# Stepwise replacements in an antibody against a PemK/MazF family toxin

Target, a type II toxin-antitoxin system PemK/MazF family toxin from Chloroflexota: MVSLVARHSGAERLTMVGDIVILPFPYADSADAKPRPTVLLADVGNGRYADWIVCPVTTSKIPHLRAIPISPADLLAGSLDPDSKVRPDRLATLAESRFGNTVARLTDAKLAEILAAVRSQF

Starting antibody Fv, heavy and light variable domains: VH: EVQLVESGGGLVQPGGSLRLSCAASGFSIRDVRMHWVRQAPGKGLEWVAEFDYRFGTTYYADSVKGRFTISADTSKNTAYLQMNSLRAEDTAVYYCARSVDRRDGTNLGYVIDYWGQGTLVTVSS VL: DIQMTQSPSSLSASVGDRVTITCRASQSIMSLLAWYQQKPGKAPKLLIYSASTLESGVPSRFSGSRSGTDFTLTISSLQPEDFATYYCQQTLSPPYTFGQGTKVEIK

Here is the predicted structure of the unmutated complex.
């Protein structure tokens, strides 16, 4: 019974859904991934390491239909650069071993908006 | 009480090797990231290496890459820095440090929160 | 690599003065910056993390702030025990570079 606390809904888990972490995110149009803020959407790992479904954050000025702006009010913790927006159409699965530091955490409301946008693509 | 105790420093000739040890107590090195940071006499701090036991990942400063290896023995709760092909510019006090993910209130991310007292490495002929 | 430019390199101040030390990152590190205090012959000690959060046990006269890539450590009323060298460190990604340090002398 003592270990049940560790298994309940991430009570002891440091990394969680809605975190934004630095990691080398692979873009389809780039041979090399560059570190960027990346939203954690789902823990899908079952082995020695957690694997996460993720999507990137960008400050690109190029318009994109599905990009979702992130403002300071959308963060429970941490910060992002001005004009940050998430690309829910750029999904990837990456190992937690590749994560750098955590830079921010989304509010539940903004996370729900992002997840809805991801789901709407299917 | 958290403690980090470095040992293994000393005088070595250029081209030589040393292994530094960092005995940890009050926490498990499996649960944190371990670092080495050095300070040349009268100079500032230079980050050297990081090890994360959970994933087996290592990172090194360019100045030591290929010459230094960070490792750990979790049964002894001890981190190590193997230093090969030593140069005069490697002369420094070497600190062992840990970093923990600070998740409190509005704060996030790993930060070094405890340092050992350091061990002196002198590289000279 | 992210360069951290710290200024001034040294300063002298009287007990009770407000002291300000700045650190500039060469690129965005968001708020991932720590401040350390190092007294002569001793290991560094964490003062502030996440740019502005005070480490437990650190006196409230210490504070940190961020404006873009510019970070500031402030000591609101300098005390004799604050004689030390102060370092900033970016904690975003390796190599986790330090600033060059600021030596604070009490006069």

The site centres on target residues Glu96 to Arg105, which run from a helix through a loop into a strand. Around them lie the loop from Leu76 to Asp81, the nonpolar Leu14, Ile22, Pro35 and Pro37, and the acidic Asp19.

All structures and binding effects described here are computed, not measured. Each step alters the template, meaning the best design so far. Antibody residues are labelled heavy or light and numbered sequentially along each chain; unlabelled residues belong to the target.

## Step 1: heavy T106D

Heavy Thr106, in CDR-H3, forms a backbone-to-backbone hydrogen bond with Gly78. T106D is flagged for a large predicted loss of affinity.

The variant has no reliably modelled position on the target, so its contacts cannot be read. A negative charge may be unwelcome near this loop's backbone carbonyls.

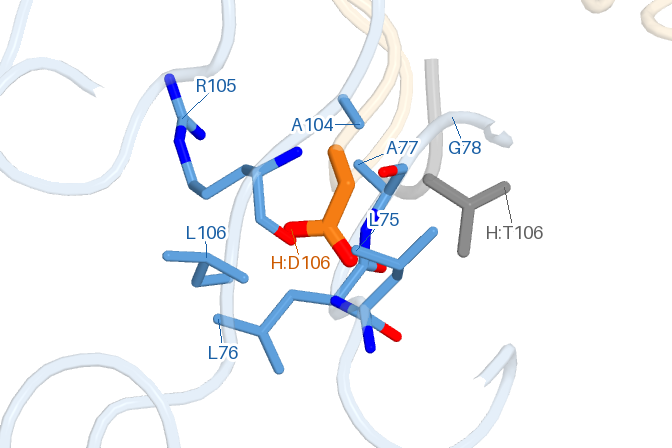
Heavy T106D laid onto the template's pose near Leu76, Ala77 and Gly78, with the old side chain gray, the new one orange and target residues blue. Each close-up shows one of several predicted models, with close polar atoms joined by dashes; some don't hold up in repeat predictions, and the text doesn't count them.

## Step 2: heavy R103G

Heavy Arg103, in CDR-H3, forms a salt bridge with Asp19, lies against Leu14, and hydrogen bonds to Thr102 and the Leu14 backbone. It also sits near the like-charged Arg105. In the prediction, R103G looks like a worse binder than the template.

Glycine makes no lasting contact, and the antibody docks differently. The arginine's attractions probably outweigh any repulsion from Arg105.

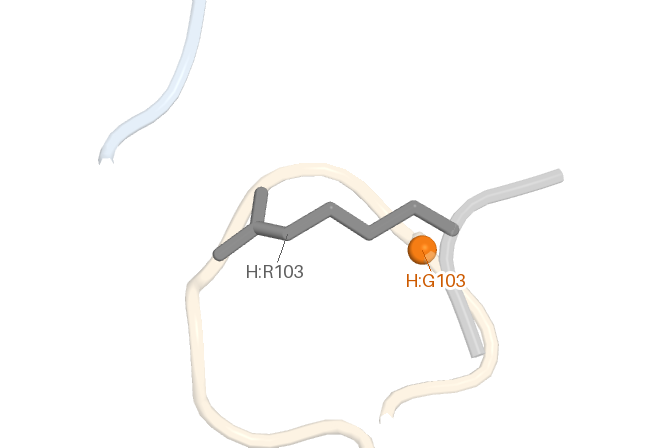
Heavy R103G with the old binder laid onto the new pose, where no target residue is close enough to draw.

## Step 3: heavy F55K

Heavy Phe55, in CDR-H2, rests against Tyr49, Glu96 and Ser97. With F55K in place, the target is predicted to be engaged better, and this variant becomes the template.

Lysine keeps the Ser97 contact and hydrogen bonds to the Phe99 backbone. Its flexible, amine-tipped chain may suit this polar helix end better than a ring does. Elsewhere, heavy Arg33 and the light Leu92 backbone gain hydrogen bonds to Asn101. Heavy Thr106 loses its bond to Gly78, heavy Tyr110 its bond to Asn101, and heavy Leu108 its contact with Arg105, so the benefit may reflect a wider rearrangement.

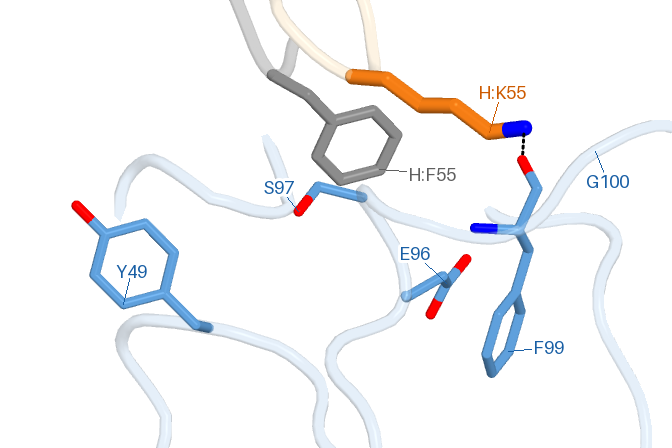
Heavy F55K with Tyr49, Glu96, Ser97, Phe99 and Gly100.

## Step 4: light L92F

Light Leu92, in CDR-L3, contacts Ile22 and bonds to Asn101 through its backbone. The computed effect of L92F on binding is about neutral, so leucine stays.

The ring reaches both Ile22 and Pro35, and heavy Thr57 gains contact with Ser97. However, the backbone bond to Asn101 disappears, as does the bond from light Ser31 to Ser79. Gains and losses plausibly cancel.

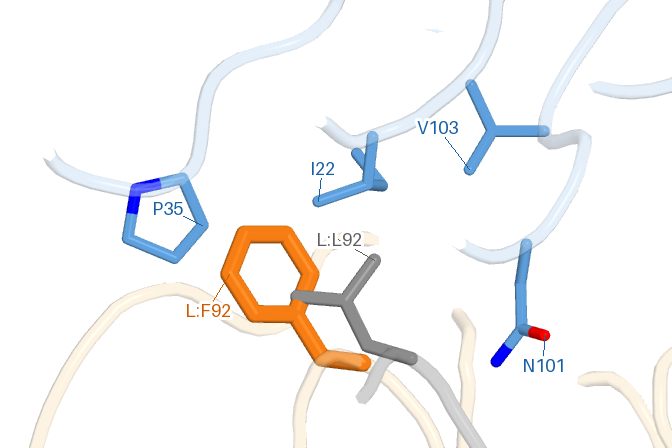
Light L92F with Ile22, Pro35, Asn101 and Val103.

## Step 5: heavy R30S

Heavy Arg30, in CDR-H1, only grazes Ser9. The predicted binding call for R30S is essentially unchanged, and the template is kept.

Serine makes no persistent contact. This position seems too peripheral for the lost length and charge to matter.

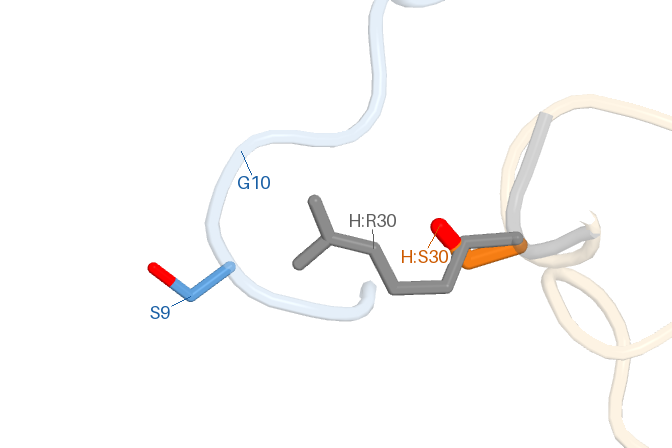
Heavy R30S with Ser9 and Gly10.

## Step 6: heavy N107H and light L32N

Heavy Asn107, in CDR-H3, has no stable target contact, while light Leu32, in CDR-L1, leans on Val103. Set against the template, the double variant is predicted to bind tighter. Both replacements join F55K in the new template.

Heavy His107 also lacks a stable contact, and light Asn32 merely brushes Val103. These contacts do not explain the gain, and neither replacement can be credited alone.

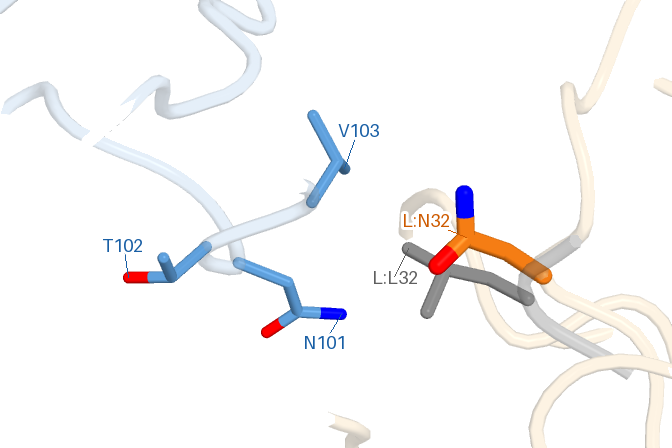
Light L32N with Asn101, Thr102 and Val103.

## Step 7: heavy T106D and heavy L108Y

Heavy Thr106 now skims Leu76, Ala77 and Gly78. Heavy Leu108, also in CDR-H3, nestles among Ala77, Gly78, Thr102, Val103 and Ala104. The pair is flagged for a predicted affinity loss and is dropped.

The pose shifts. Heavy Asp106 makes a backbone bond with Gly78, but heavy Tyr108 no longer contacts Gly78 or Ala104. Also lost are the links from heavy Arg103 to Asp19, heavy Tyr110 to Asn101 and light Ser31 to Ser79. Tyrosine may be too bulky here, but the aspartate could account for the loss.

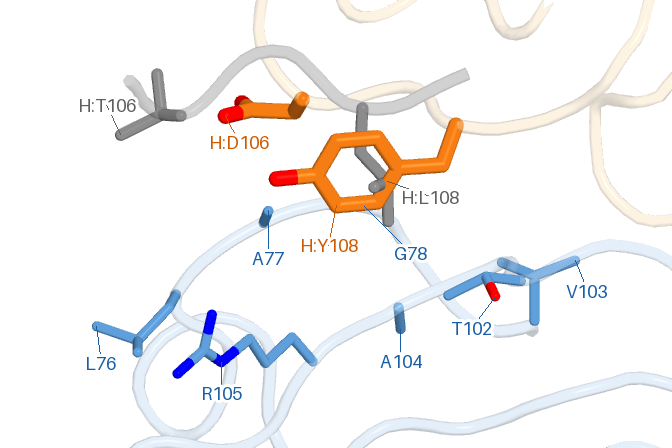
Heavy L108Y and T106D with Leu76 to Gly78 and Thr102 to Arg105.

## Step 8: light L92F

In the current template, light Leu92 touches both Ile22 and Pro35 and retains its backbone bond to Asn101. This time the modelled L92F variant looks like a worse binder.

Phenylalanine touches the same nonpolar residues, but the Asn101 bond is lost and the pose moves. Unlike in step 4, leucine already reaches Pro35, so the ring probably has nothing to offer in return. A replacement's effect can depend on its background.

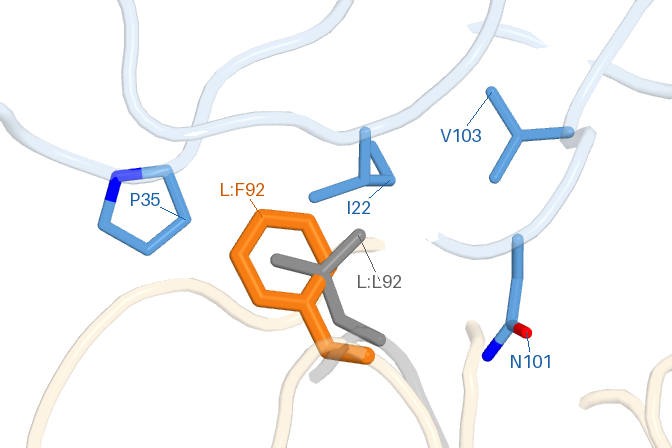
Light L92F with Ile22, Pro35, Asn101 and Val103.

## Step 9: light Y96I

Light Tyr96, in CDR-L3, hydrogen bonds to Asn101. With Y96I in place, predicted engagement of the target is worse than the template's.

The shorter isoleucine has no hydroxyl and makes no lasting contact. Heavy Lys55 gains a bond to the Gly100 backbone and heavy Thr106 one to Gly78, while heavy Arg54 leaves Leu14. The new bonds apparently do not compensate, suggesting that Asn101 is a valuable polar partner.

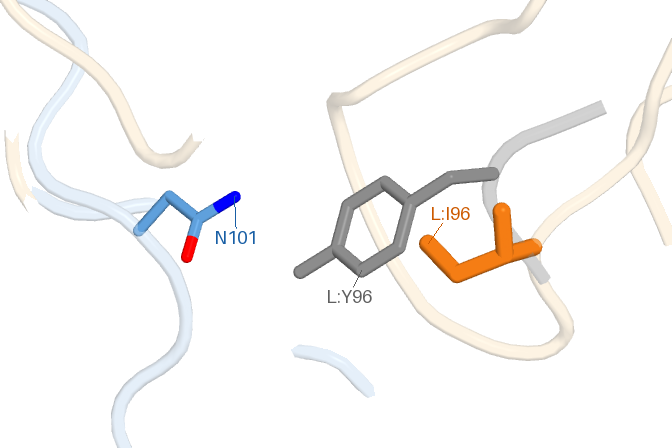
Light Y96I with Asn101.

## Step 10: light S28H and light N32F

In CDR-L1, light Ser28 hydrogen bonds to Asp81 and light Asn32 brushes Val103. The computed effect of S28H with N32F is strongly negative, so neither is kept.

Light Phe32 sits more fully against Val103, but light His28 only grazes Asp81. Heavy Tyr59 gains bonds to the Ser97 and Phe99 backbones, while heavy Lys55 loses Phe99, light Met30 loses Pro37 and light Ser31 loses Ser79. The added bulk may disturb the fit of CDR-L1, though the replacements' separate roles are unknown.

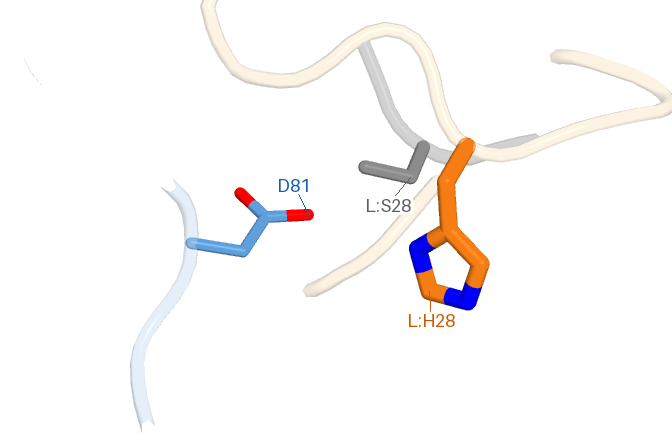
Light S28H with Asp81.

## Step 11: heavy T106D

Heavy Thr106 still lies loosely along Leu76 to Gly78. For T106D alone on this template, the predicted binding call is greatly weakened.

As in step 1, no dependable pose emerges. Aspartate appears poorly tolerated in both backgrounds, and the contacts do not explain why pairing it with heavy L108Y gives a milder loss.

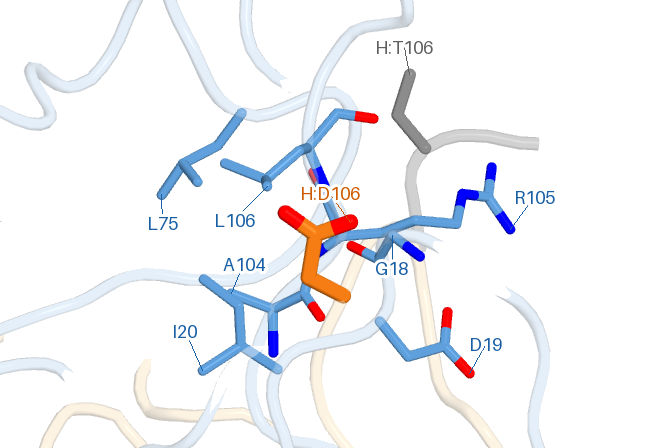
Heavy T106D laid onto the template's pose near Asp19, Leu75, Ala104 and Arg105.

## Step 12: light S31T

Light Ser31, in CDR-L1, hydrogen bonds to Ser79. The S31T variant and the template are predicted to bind about equally, so serine stays.

Threonine makes the same bond. The shared hydroxyl probably does the work, with the extra methyl group making little difference.

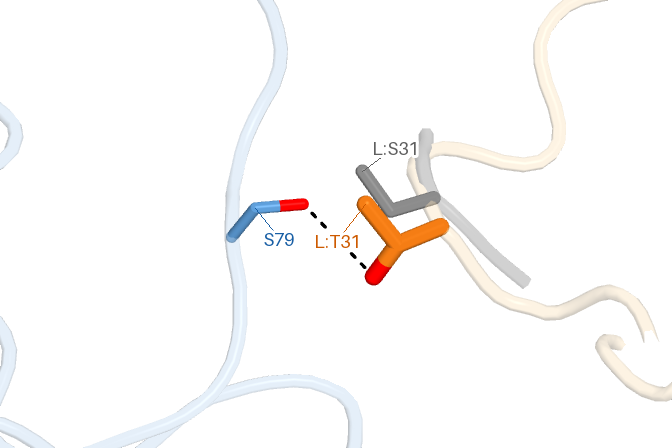
Light S31T with Ser79.

## Step 13: heavy R54S and light L92F

Heavy Arg54, in CDR-H2, lies against Leu14, and light Leu92 contacts Ile22, Pro35 and Asn101. This combination is flagged for a large predicted drop in affinity.

Heavy Ser54 loses touch with the target, and light Phe92 again keeps the nonpolar contacts without the Asn101 bond. In the shifted pose, light Ser93 meets Pro35, but hydrogen bonds vanish from heavy Lys55 to Phe99, light Ser31 to Ser79 and light Tyr96 to Asn101. The loss exceeds that of L92F alone, suggesting that the long arginine helps, at least in this combination.

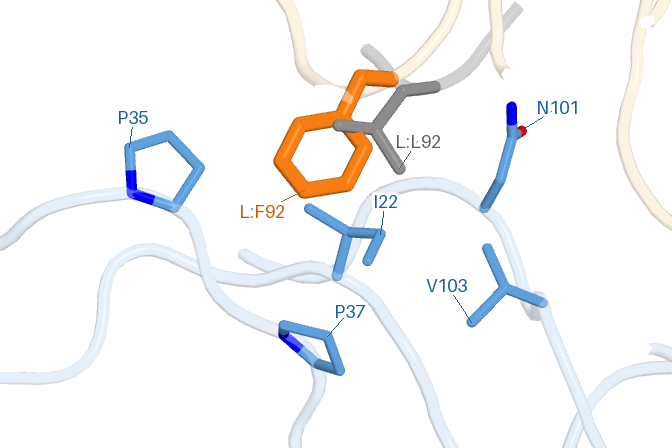
Light L92F with Ile22, Pro35, Pro37, Asn101 and Val103.

## Step 14: light L92A

Light Leu92 meets Ile22 and Pro35 with its side chain and Asn101 with its backbone. The modelled L92A variant looks like a far worse binder than the template.

Alanine keeps a backbone bond to Asn101 but reaches neither nonpolar residue. The pose shifts, adding bonds from heavy Thr106 to Gly78 and light Gln27 to the Pro35 backbone. It breaks those from heavy Lys55 to Phe99, heavy Arg103 to Asp19 and light Ser31 to Ser79. Leucine seems the best-sized residue tried here, filling the nonpolar patch while preserving the backbone bond.

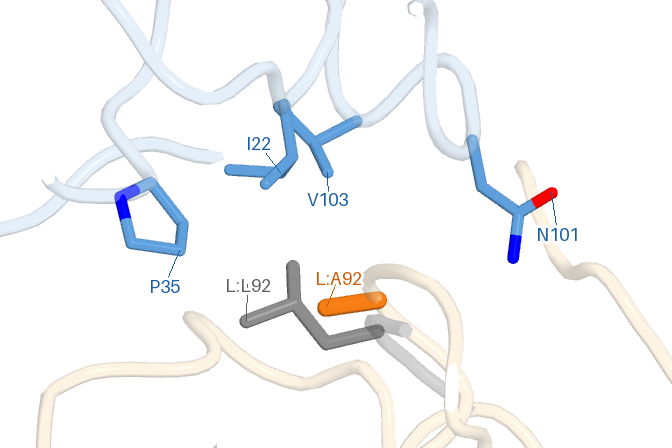
Light L92A with Ile22, Pro35, Asn101 and Val103.

## Step 15: heavy R33V

Heavy Arg33, in CDR-H1, hydrogen bonds to Asn101. With R33V in place, the target is predicted to be engaged far less well.

Valine makes no stable contact. Heavy Arg103 gains a bond to Thr102, and heavy Arg54 forms a salt bridge with Glu12, although heavy Asp31 also comes near that like charge. As in step 9, removing a polar partner of Asn101 is the likely cost.

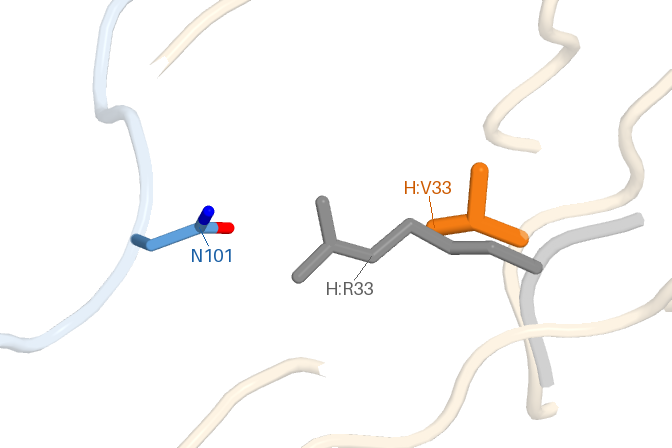
Heavy R33V with Asn101.

## Step 16: heavy T106H

Heavy Thr106 makes only glancing contact with Leu76, Ala77 and Gly78. The computed effect of T106H is roughly neutral, and threonine is retained.

Histidine rests against Leu76 and hydrogen bonds to its backbone, yet these added contacts bring no clear benefit. Since a larger residue fits, aspartate's trouble probably stems from charge rather than size.

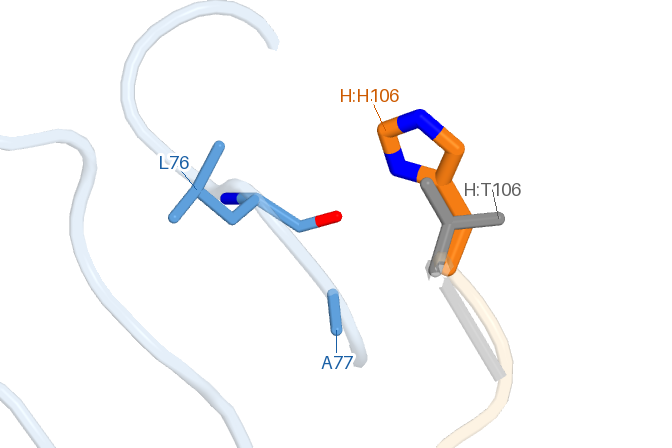
Heavy T106H with Leu76 and Ala77.

## The resulting design

The best design overall carries heavy F55K, heavy N107H and light L32N: VH: EVQLVESGGGLVQPGGSLRLSCAASGFSIRDVRMHWVRQAPGKGLEWVAEFDYRKGTTYYADSVKGRFTISADTSKNTAYLQMNSLRAEDTAVYYCARSVDRRDGTHLGYVIDYWGQGTLVTVSS VL: DIQMTQSPSSLSASVGDRVTITCRASQSIMSNLAWYQQKPGKAPKLLIYSASTLESGVPSRFSGSRSGTDFTLTISSLQPEDFATYYCQQTLSPPYTFGQGTKVEIK

It is predicted to bind better than the starting antibody, with moderate confidence in the modelled interface.

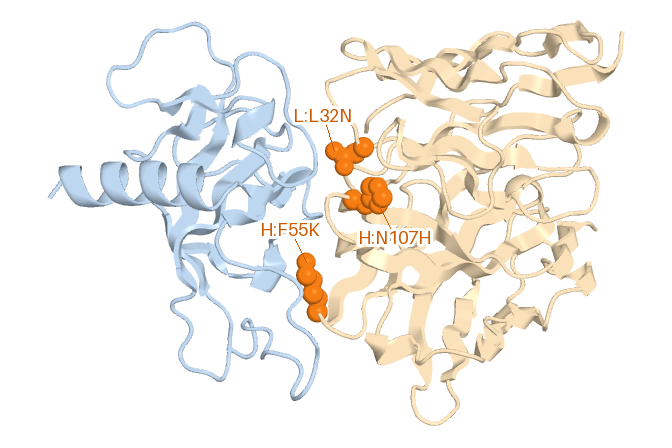
The whole final complex, with the target pale blue, the antibody pale orange and side chains that differ from the start as orange spheres.

## What this target wants from a binder

The predictions favor surrounding Asn101 with hydrogen-bonding partners: the side chains of heavy Arg33 and light Tyr96, and the backbones of light Thr91 and Leu92. They also favor long, basic side chains at heavy 55, reaching the Phe99 backbone, and heavy 103, pairing with Asp19. Heavy Arg54 beside Leu14 has more tentative support.

For the nonpolar patches, the preference is for medium-sized side chains, most clearly leucine at light 92 against Ile22 and Pro35. Heavy Leu108 and light Met30 fill similar roles around Val103, though neither is tested alone. Along the neighbouring loop, the models retain small hydroxyl residues at light 28 and 31, facing Asp81 and Ser79, with light Arg66 also pairing with Asp81. Heavy His107 and light Asn32 are favored as a pair, for reasons the contacts leave open.

Serine at heavy 30, histidine at heavy 106 and threonine at light 31 appear tolerated. The predictions argue against aspartate at heavy 106, glycine at heavy 103, alanine or phenylalanine at light 92, enlarging light 28 and 32 together, and trading Asn101's polar partners for nonpolar ones.